The target is a YbaB/EbfC family nucleoid-associated protein from Glycomyces. Its site is mostly helical, a long stretch of nonpolar and charged side chains in the N-terminal part of the chain, joined by a loop and a helix near the C-terminus.

Target sequence: MTTPDPAALRQTLGRVLDPAAARERLEERKAKFERMAEQTQQMAEQMKQLSVILTDPNGIVTVAVDSTGGLSAIELSARIQRMHPEFVSRTIMETIAEAKLRIVEQTQEVIAATVGADSETGKAVAASLRERLAADMEDRPQ

The starting design is an 89-residue minibinder: MDELDELLKDDPAAIIARPFLKVFRKFYRENKKEIREVGRYARINDPEEFREAYGEMLEILRDMKKSALKQFRKILRQARRDRRRRRRR

A model of the two together, with the target as the first chain:
Amino acid sequence: MTTPDPAALRQTLGRVLDPAAARERLEERKAKFERMAEQTQQMAEQMKQLSVILTDPNGIVTVAVDSTGGLSAIELSARIQRMHPEFVSRTIMETIAEAKLRIVEQTQEVIAATVGADSETGKAVAASLRERLAADMEDRPQ
Amino acid sequence: MDELDELLKDDPAAIIARPFLKVFRKFYRENKKEIREVGRYARINDPEEFREAYGEMLEILRDMKKSALKQFRKILRQARRDRRRRRRR
């Protein structure tokens, strides 16, 4: 009859529950999280600075849209005085819609450049943007 | 963290801040489970090495929570400054 070797028992327990390895895994995960937190702050700073300024193809409307999708400026050419109001209204709406599409694209580029498009943070931010803009884009396509 | 969620539910800055908190909360829960196992083993079997690791892992987790809150507050301060500037214009 033999008793188990104490060193062998300790090594078996160490494979299942190794306190030094568990601490090191947590330190590694902490470092990874801190890098992602820094990248998230960079994303926030870059998104704050985003703005799309867009002029329609006919040169009569210029709009500015910020990273929230909000319209921050609109300027109209004096040429609108010789145009039908319905055409001007349609041009304004089309120019705003195009500017919103471009701000989404720029936001996705910022995500990719900072936290990464495939990161959990990047996917979650992209999903939040899609949800926010779906409320604006629930107009039926005509 | 729950108080901050309530403040942010209608804030445009939530586009960035809520996903960040969601990722941190998932990370925190997953690692807290492993820390609890190390602590349980130390209490039952009383090996010094497990007790020391448990204490250190709790400190690491506490530091991460402080860091996450600090970063979240930075995002909030930026959002509040942006809202003030828009209202003045």
């Amino acid at each position: 009859m033999t008793t188990p070797d104490p060193a062998a028992l300790r090594q078996t327990l160490g494979r299942v529950l190794d306190p030094a390895a568990a601490r090191e895994r947590l330190e590694e995960r902490k470092a990874k999280f801190e890098r992602m937190a820094e990248q998230t702050q960079q994303m926030a700073e870059q998104m704050k600075q985003l703005s799309v300024i867009l002029t329609d193809p006919n040169g009569i409307v210029t709009v500015a849209v910020d990273s929230t999708g909000g319209l921050s400026a609109i300027e109209l050419s004096a040429r609108i005085q010789r145009m039908h109001p319905e055409f001007v209204s349609r041009t304004i709406m089309e120019t705003i819609a195009e500017a919103k599409l471009r701000i989404v694209e720029q936001t996705q580029e910022v995500i990719a450049a900072t936290v990464g498009a495939d990161s959990e943070t990047g996917k979650a931010v992209a999903a939040s943007l899609r949800e926010r803009l779906a409320a604006d884009m629930e107009d039926r396509p005509q | 963290m729950d108080e901050l969620d309530e403040l942010l539910k209608d804030d445009p800055a939530a586009i960035i801040a809520r996903p960040f908190l969601k990722v941190f909360r998932k990370f925190y829960r997953e690692n807290k489970k492993e820390i609890r196992e190390v602590g349980r083993y130390a209490r039952i079997n009383d090996p010094e090495e497990f007790r020391e690791a448990y204490g250190e892992m709790l400190e690491i987790l506490r530091d991460m929570k402080k860091s996450a809150l600090k970063q979240f507050r930075k995002i909030l301060r930026q959002a509040r400054r942006d809202r003030r500037r828009r209202r003045r214009r």

Nothing here is measured in the lab: structures and outcomes alike are computed predictions.

The binder's second helix reaches from the target's C-terminal helix around Val125, past Phe33, to Leu17. Its third helix follows the target from Pro19 to Lys48. Each variant is built on the current lead, at first the starting design.

Phe27Tyr/Glu34Trp is flagged for a possible loss of predicted affinity. In the second helix, Glu34 forms salt bridges with the target's Arg25 and Arg29; tryptophan lies against Ala22, Arg25 and Leu26 but cannot form a salt bridge. The ring at binder position 27 shifts from the target's Arg29 to Phe33. Leaving those arginines without their acidic partner may be the cost, though the two changes are not separated.

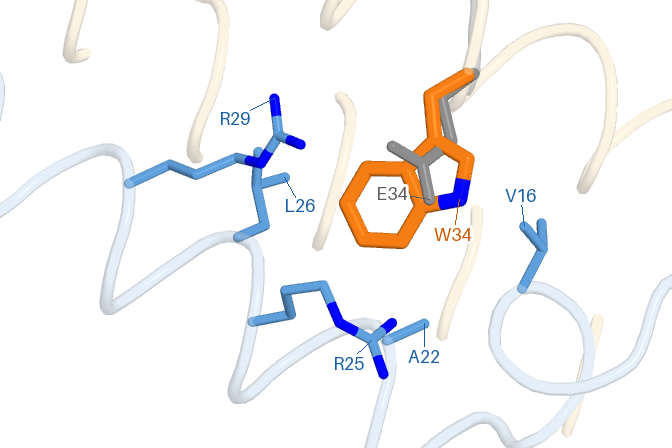
Glu34Trp beside the target's Ala22, Arg25, Leu26 and Arg29, with the old side chain gray, the new one orange and target residues blue. Only one of the repeated predictions is pictured each time, with dashes for its possible hydrogen bonds; some don't hold up in repeat predictions, and the text doesn't count them.

With Glu56Tyr, the modelled complex appears less stable than the current lead's. This third-helix glutamate pairs with the target's Arg23. Tyrosine still touches Arg23 and adds a hydrogen bond to the target's Glu27, but the salt bridge goes, as does a distant one between binder Asp82 and target Lys48. An acid seems the better partner for Arg23.

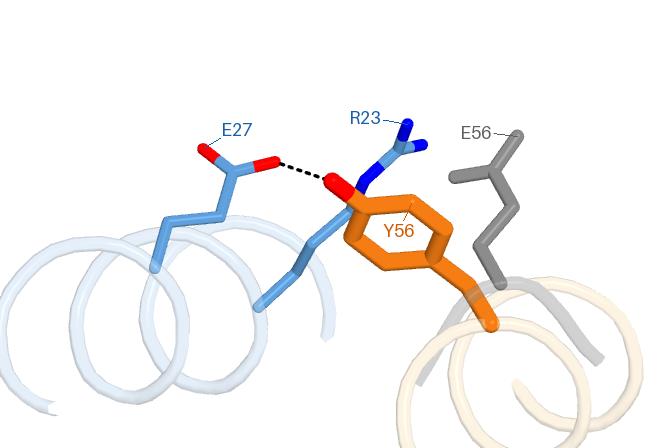
Glu56Tyr with the target's Arg23 and Glu27.

The bottom line on Ile16Tyr/Lys26Glu/Phe27Trp/Phe50Met is poorer predicted binding. Tyr16 keeps isoleucine's contacts with the target's Ala44 and Met47, adds Met43 and Thr68, and hydrogen-bonds to Ser67. Binder Trp27 also covers more surface, and Met50 retains the old partners. Glu26, however, gives up lysine's salt bridge to the target's Glu120. That charge reversal could outweigh the extra packing, but it is not tested alone.

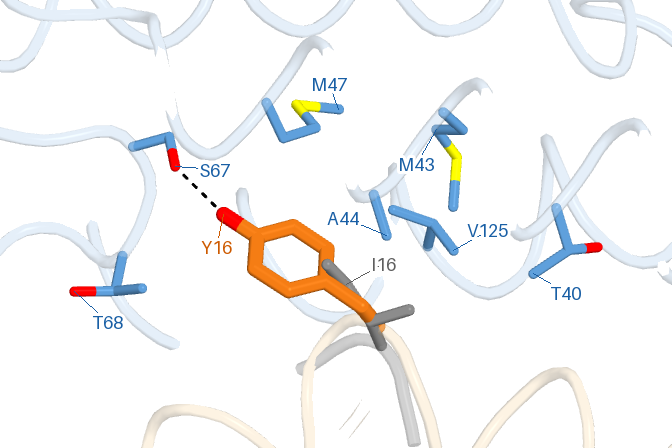
Ile16Tyr among the target's Met43, Ala44, Met47, Ser67 and Thr68.

Set against the current lead, Ile16Leu/Phe24Leu/Phe50Val/Asp63Ser ranks far lower for predicted binding. The variant cannot be placed reliably on the target, so only the old contacts can be read. Binder Phe24 rests against the target's Phe33, and binder Phe50 against the target's Leu17 and Pro19. Replacing both rings with smaller aliphatic groups may loosen separate parts of the interface at once.

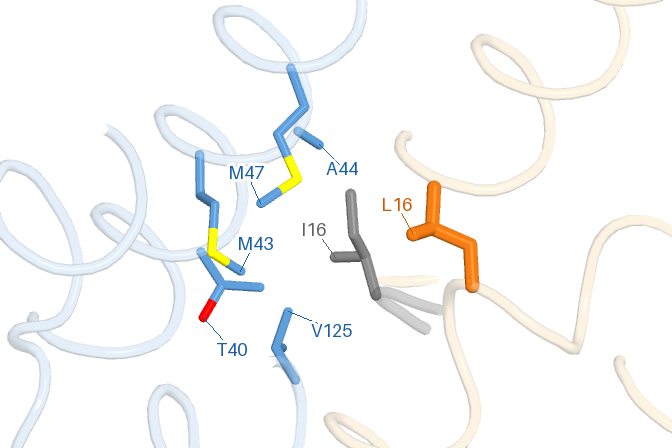
Ile16Leu, laid onto the earlier design's pose, near the target's Met43, Ala44, Met47 and Val125.

Val38Ala draws a flag for a possible drop in computed affinity. This second-helix valine only grazes the target's Leu17 and Ala22, and alanine actually settles against Leu17. Elsewhere, binder Glu56 and Ile60 lose their packing against target Arg23 and Glu27, respectively. The local contacts do not explain the result; a small shift in how the helices sit might.

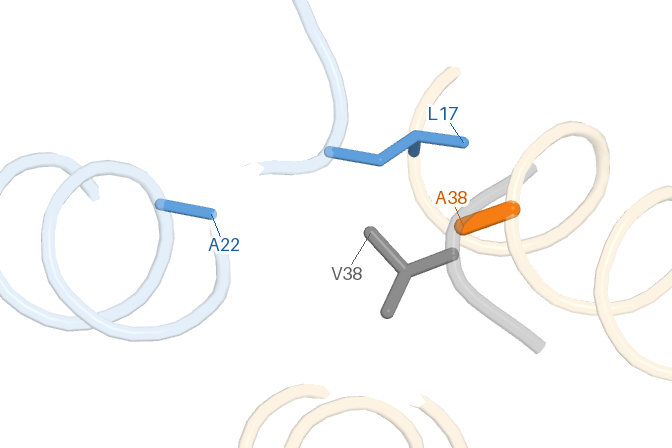
Val38Ala with the target's Leu17 and Ala22.

Carrying Ile15Val/Phe24Asn/Ile75Val/Arg86Ile, the predicted complex looks far less stable than the current lead's, and no dependable arrangement emerges. The changes shorten a side chain lying against the target's Leu129 and Arg132, put a polar amide where a ring meets its Phe33, and remove the charge that pairs with its Asp66. Any of these could contribute.

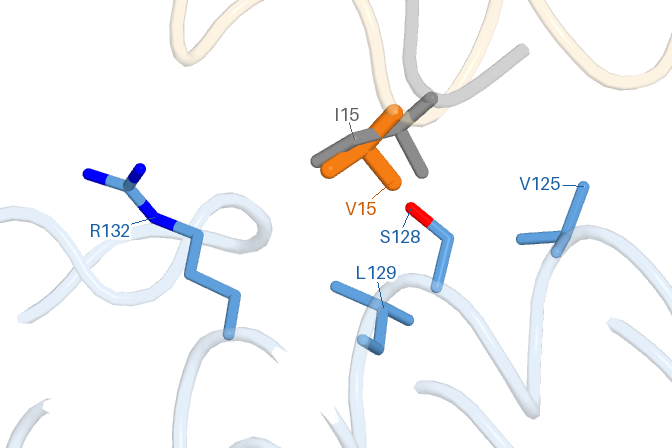
Ile15Val facing the target's Val125, Ser128, Leu129 and Arg132.

For Phe27Leu/Tyr41Phe/Met57Ile/Ala68Arg, the upshot is much poorer predicted binding, with the binder's position left uncertain. In the current lead, Met57 spreads across the target's Ala22, Arg23 and Leu26, while the binder's small Ala68 sits against target Phe33. A branched isoleucine may fit the first spot badly, and a long, charged arginine may crowd the second, but both ideas are inferences.

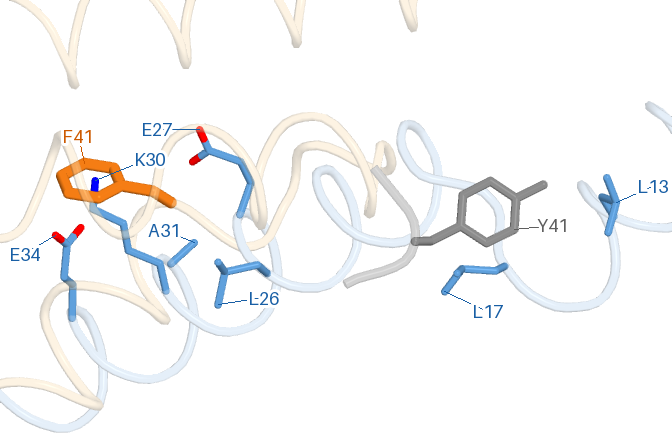
Tyr41Phe, laid onto the earlier design's pose, with target residues including Leu13, Leu17, Leu26 and Lys30.

Compared with the current lead, Ile16Lys/Phe24Tyr/Ile60Met/Ser67Val falls far behind in predicted binding. There is no trustworthy geometry to inspect. Lysine brings a charge to a position that faces the target's nonpolar Ala44 and Met47, tyrosine adds a hydroxyl near its Phe33, and methionine reshapes the side chain that meets its Leu26, Glu27 and Lys30. Added polarity at nonpolar contacts is a plausible cause.

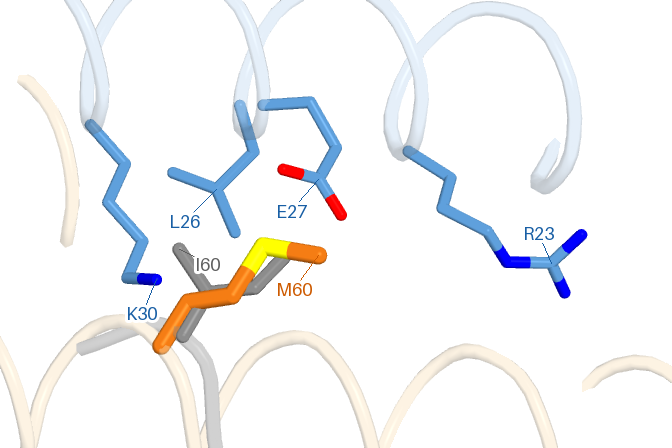
Ile60Met beside the target's Arg23, Leu26, Glu27 and Lys30.

The prediction for Ile15Val/Lys74Glu signals a possible affinity loss. Valine keeps isoleucine's partners, the target's Leu129 and Arg132, whereas Glu74 in the third helix scarcely reaches the target's Gln41, which lysine lies against. Binder Arg86 gains some packing with target Asp66. Either the smaller hydrophobe or the fading Gln41 contact could be responsible.

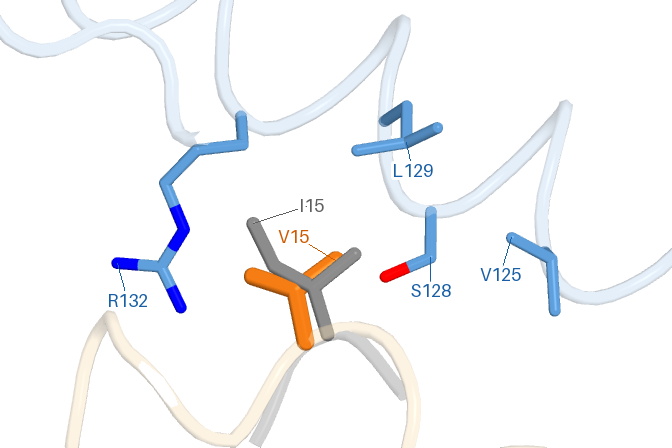
Ile15Val with the target's Val125, Ser128, Leu129 and Arg132.

With Phe24Val/Lys26Glu/Asn31Phe/Glu49Val, the modelled complex appears far less stable than the current lead's, and its geometry is too uncertain to read. The replaced side chains supply packing against the target's Phe33, a hydrogen bond to its Arg29, and salt bridges to its Glu120 and Arg10. Every variant so far that replaces binder Phe24 has dropped steeply, which suggests that this ring matters, although other changes always come with it.

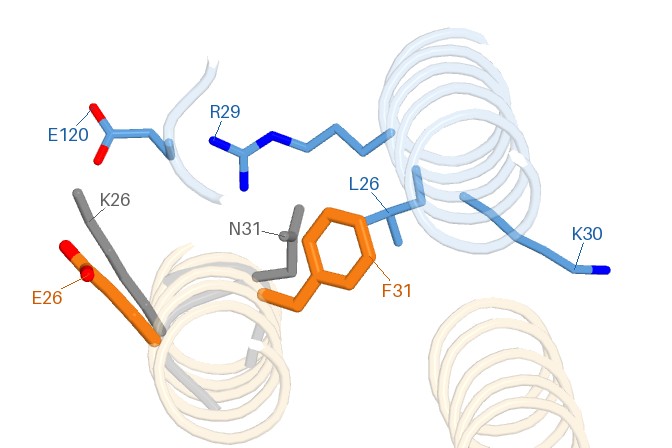
Asn31Phe and Lys26Glu with the target's Leu26, Arg29, Lys30 and Glu120.

The net result of Pro19Asp is greatly improved predicted binding. The binder's Pro19 lies within its second helix, against the target's Ala124 and Val125. Aspartate keeps those contacts and adds a hydrogen bond to the target's Ser128. Nearby, binder Asp10 gains a backbone hydrogen bond with target Arg132, binder Pro12 meets target Ser67, and binder Ile16 reaches target Val125, although binder Val23 leaves target Thr121.

Proline lacks the backbone NH that a helix uses for hydrogen bonding, so the gain may reflect a more regular helix as well as the new polar contact. This variant becomes the current lead.

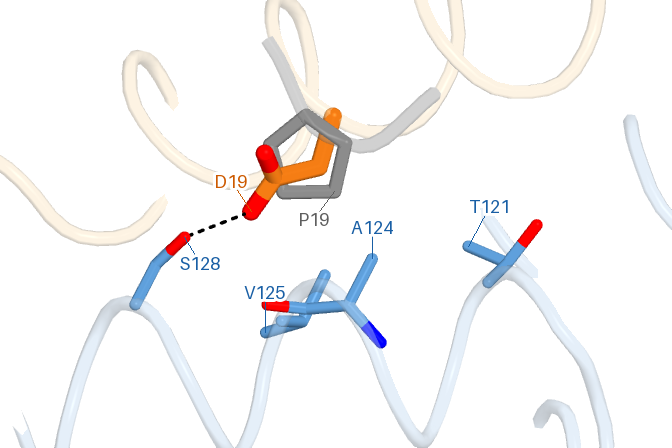
Pro19Asp facing the target's Thr121, Ala124, Val125 and Ser128.

Benchmarked against the current lead, Asp19Asn ranks lower for predicted binding. Asparagine is nearly the same size and still rests on the target's Ala124 and Val125, but the hydrogen bond to Ser128 disappears, and binder Ile35 parts from target Leu26. The carboxylate is probably the stronger acceptor for that serine, suggesting that aspartate does more than relieve the helix of a proline. Asp19 stays.

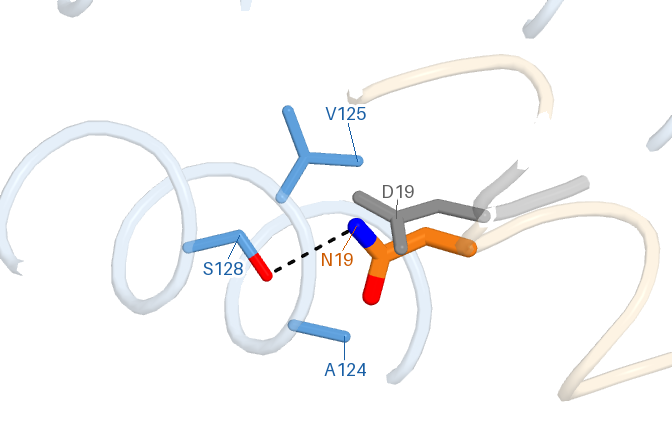
Asp19Asn with the target's Ala124, Val125 and Ser128.

Pro47Tyr registers as possibly neutral for computed affinity. This third-helix proline has no consistent partner on the target. Tyrosine reaches the target's Thr3 and Leu9, and binder Phe50 picks up target Leu13. The added contacts bring no clear benefit, perhaps because the target's N-terminal end is mobile, and the change is not kept.

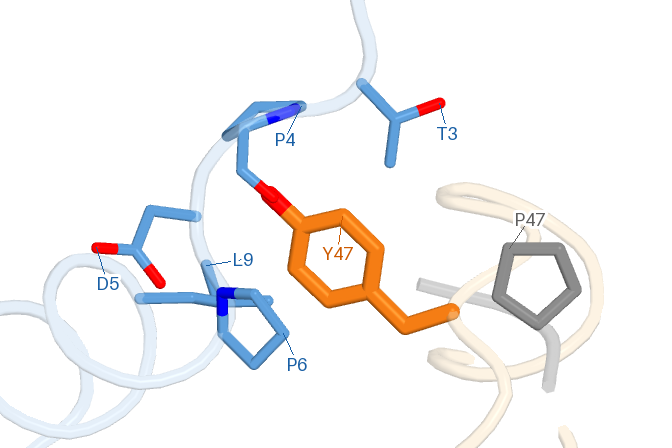
Pro47Tyr near the target's Thr3, Pro4, Asp5, Pro6 and Leu9.

Carrying Val38Tyr/Glu56Asp/Ser67Thr/Ile75Leu, the predicted complex appears more stable than the current lead's. Tyr38 lies against the target's Leu17, where valine only brushes Ala22. In the third helix, Asp56 preserves the salt bridge to target Arg23, Thr67 makes a contact with target Phe33 that serine lacks, and Leu75 draws back from target Ala44. Binder Asp63 now pairs with target Lys30, while the losses include the bridge from binder Lys26 to target Glu120. Fuller coverage of Leu17 and Phe33 may explain the gain, but no change is isolated. All four pass into the current lead.

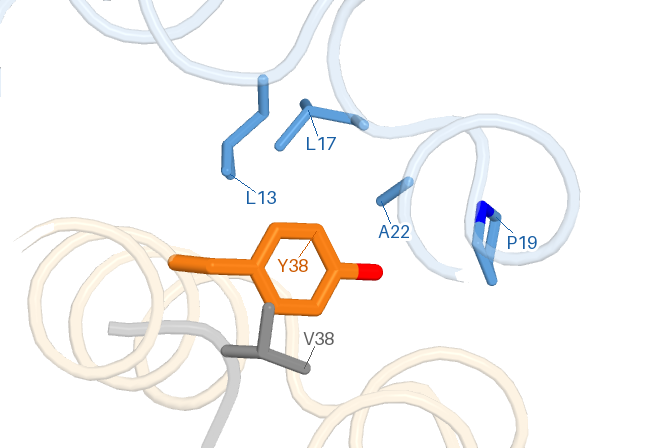
Val38Tyr among the target's Leu13, Leu17, Pro19 and Ala22.

The verdict on Asp10Arg/Gln71Leu is improved predicted binding. In the first helix, Arg10 keeps the backbone hydrogen bond with the target's Arg132, trades packing on Thr68 for a hydrogen bond to its backbone, and forms a salt bridge with Asp136. In the third helix, Leu71 gives up glutamine's hydrogen bond to the target's Gln41 but lies across Ala37, Thr40 and Gln41. Together these gains seem to outweigh placing a positive charge near target Arg132 and losing binder Ile15's contact with target Leu129. Both changes are carried forward.

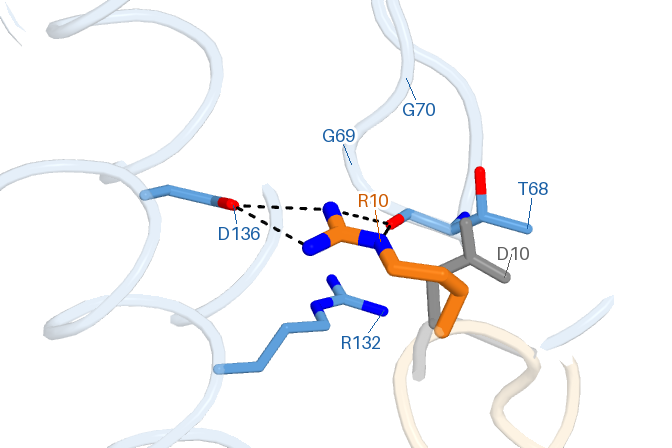
Asp10Arg with the target's Thr68, Gly69, Gly70, Arg132 and Asp136.

Next to the current lead, Asp63Asn ranks about equal for predicted binding. The third-helix aspartate pairs with the target's Lys30, whereas asparagine makes no lasting contact. That salt bridge seems to contribute little, as is common for solvent-exposed pairs. Asp63 is retained.

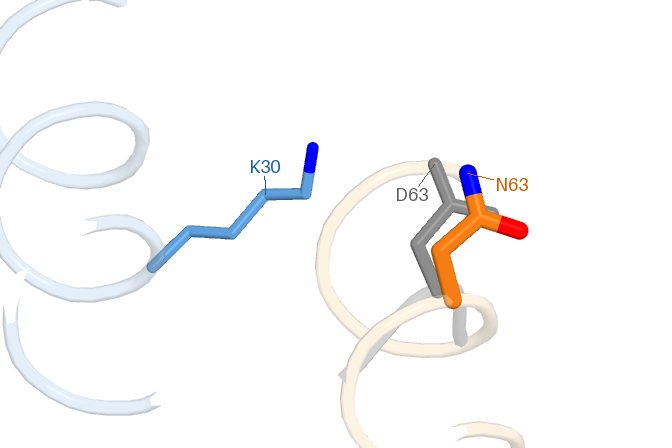
Asp63Asn beside the target's Lys30.

The best design overall is the starting design with Asp10Arg/Pro19Asp/Val38Tyr/Glu56Asp/Ser67Thr/Gln71Leu/Ile75Leu. Its predicted binding is far better than the start's, and its interface is modelled with confidence.

Final sequence: MDELDELLKRDPAAIIARDFLKVFRKFYRENKKEIREYGRYARINDPEEFREAYGDMLEILRDMKKTALKLFRKLLRQARRDRRRRRRR

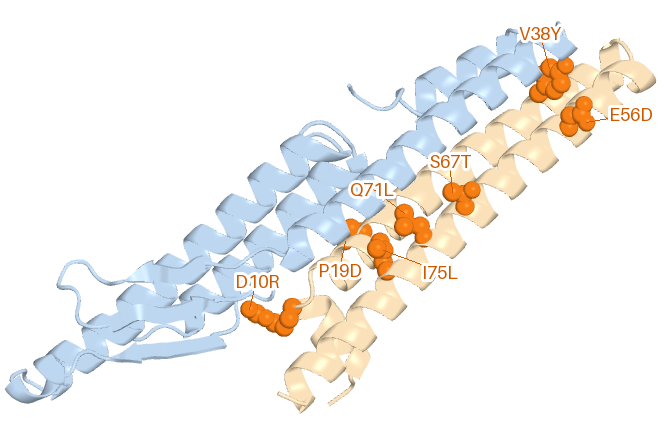
The whole final complex, with the target pale blue, the binder pale orange and side chains that differ from the start as orange spheres.

The predictions favor a binder that lays nonpolar side chains along the target's long helical stretch. Binder Phe20, Phe24, Met64 and Thr67 surround target Phe33; binder Met57 and Ile60 cover target Leu26; and binder Ile16 and Leu71 continue the strip between target Ala37 and Ala44. At one end, aromatic rings at binder positions 38, 41 and 50 meet target Leu17 and Pro19. Most of the evidence for these positions comes from grouped changes.

Among polar contacts, the clearest preferences are aspartate at binder position 19, facing target Ser128, and an acid at binder position 56, facing target Arg23. Less directly, the predictions support binder Glu34 opposite target Arg29 and binder Arg10 opposite target Asp136. They argue against proline or asparagine at binder position 19, alanine at 38, and combinations that replace Phe24 or put charge into the nonpolar strip. Larger rings that merely touch more of the target are not favored, especially when salt bridges are given up along the way.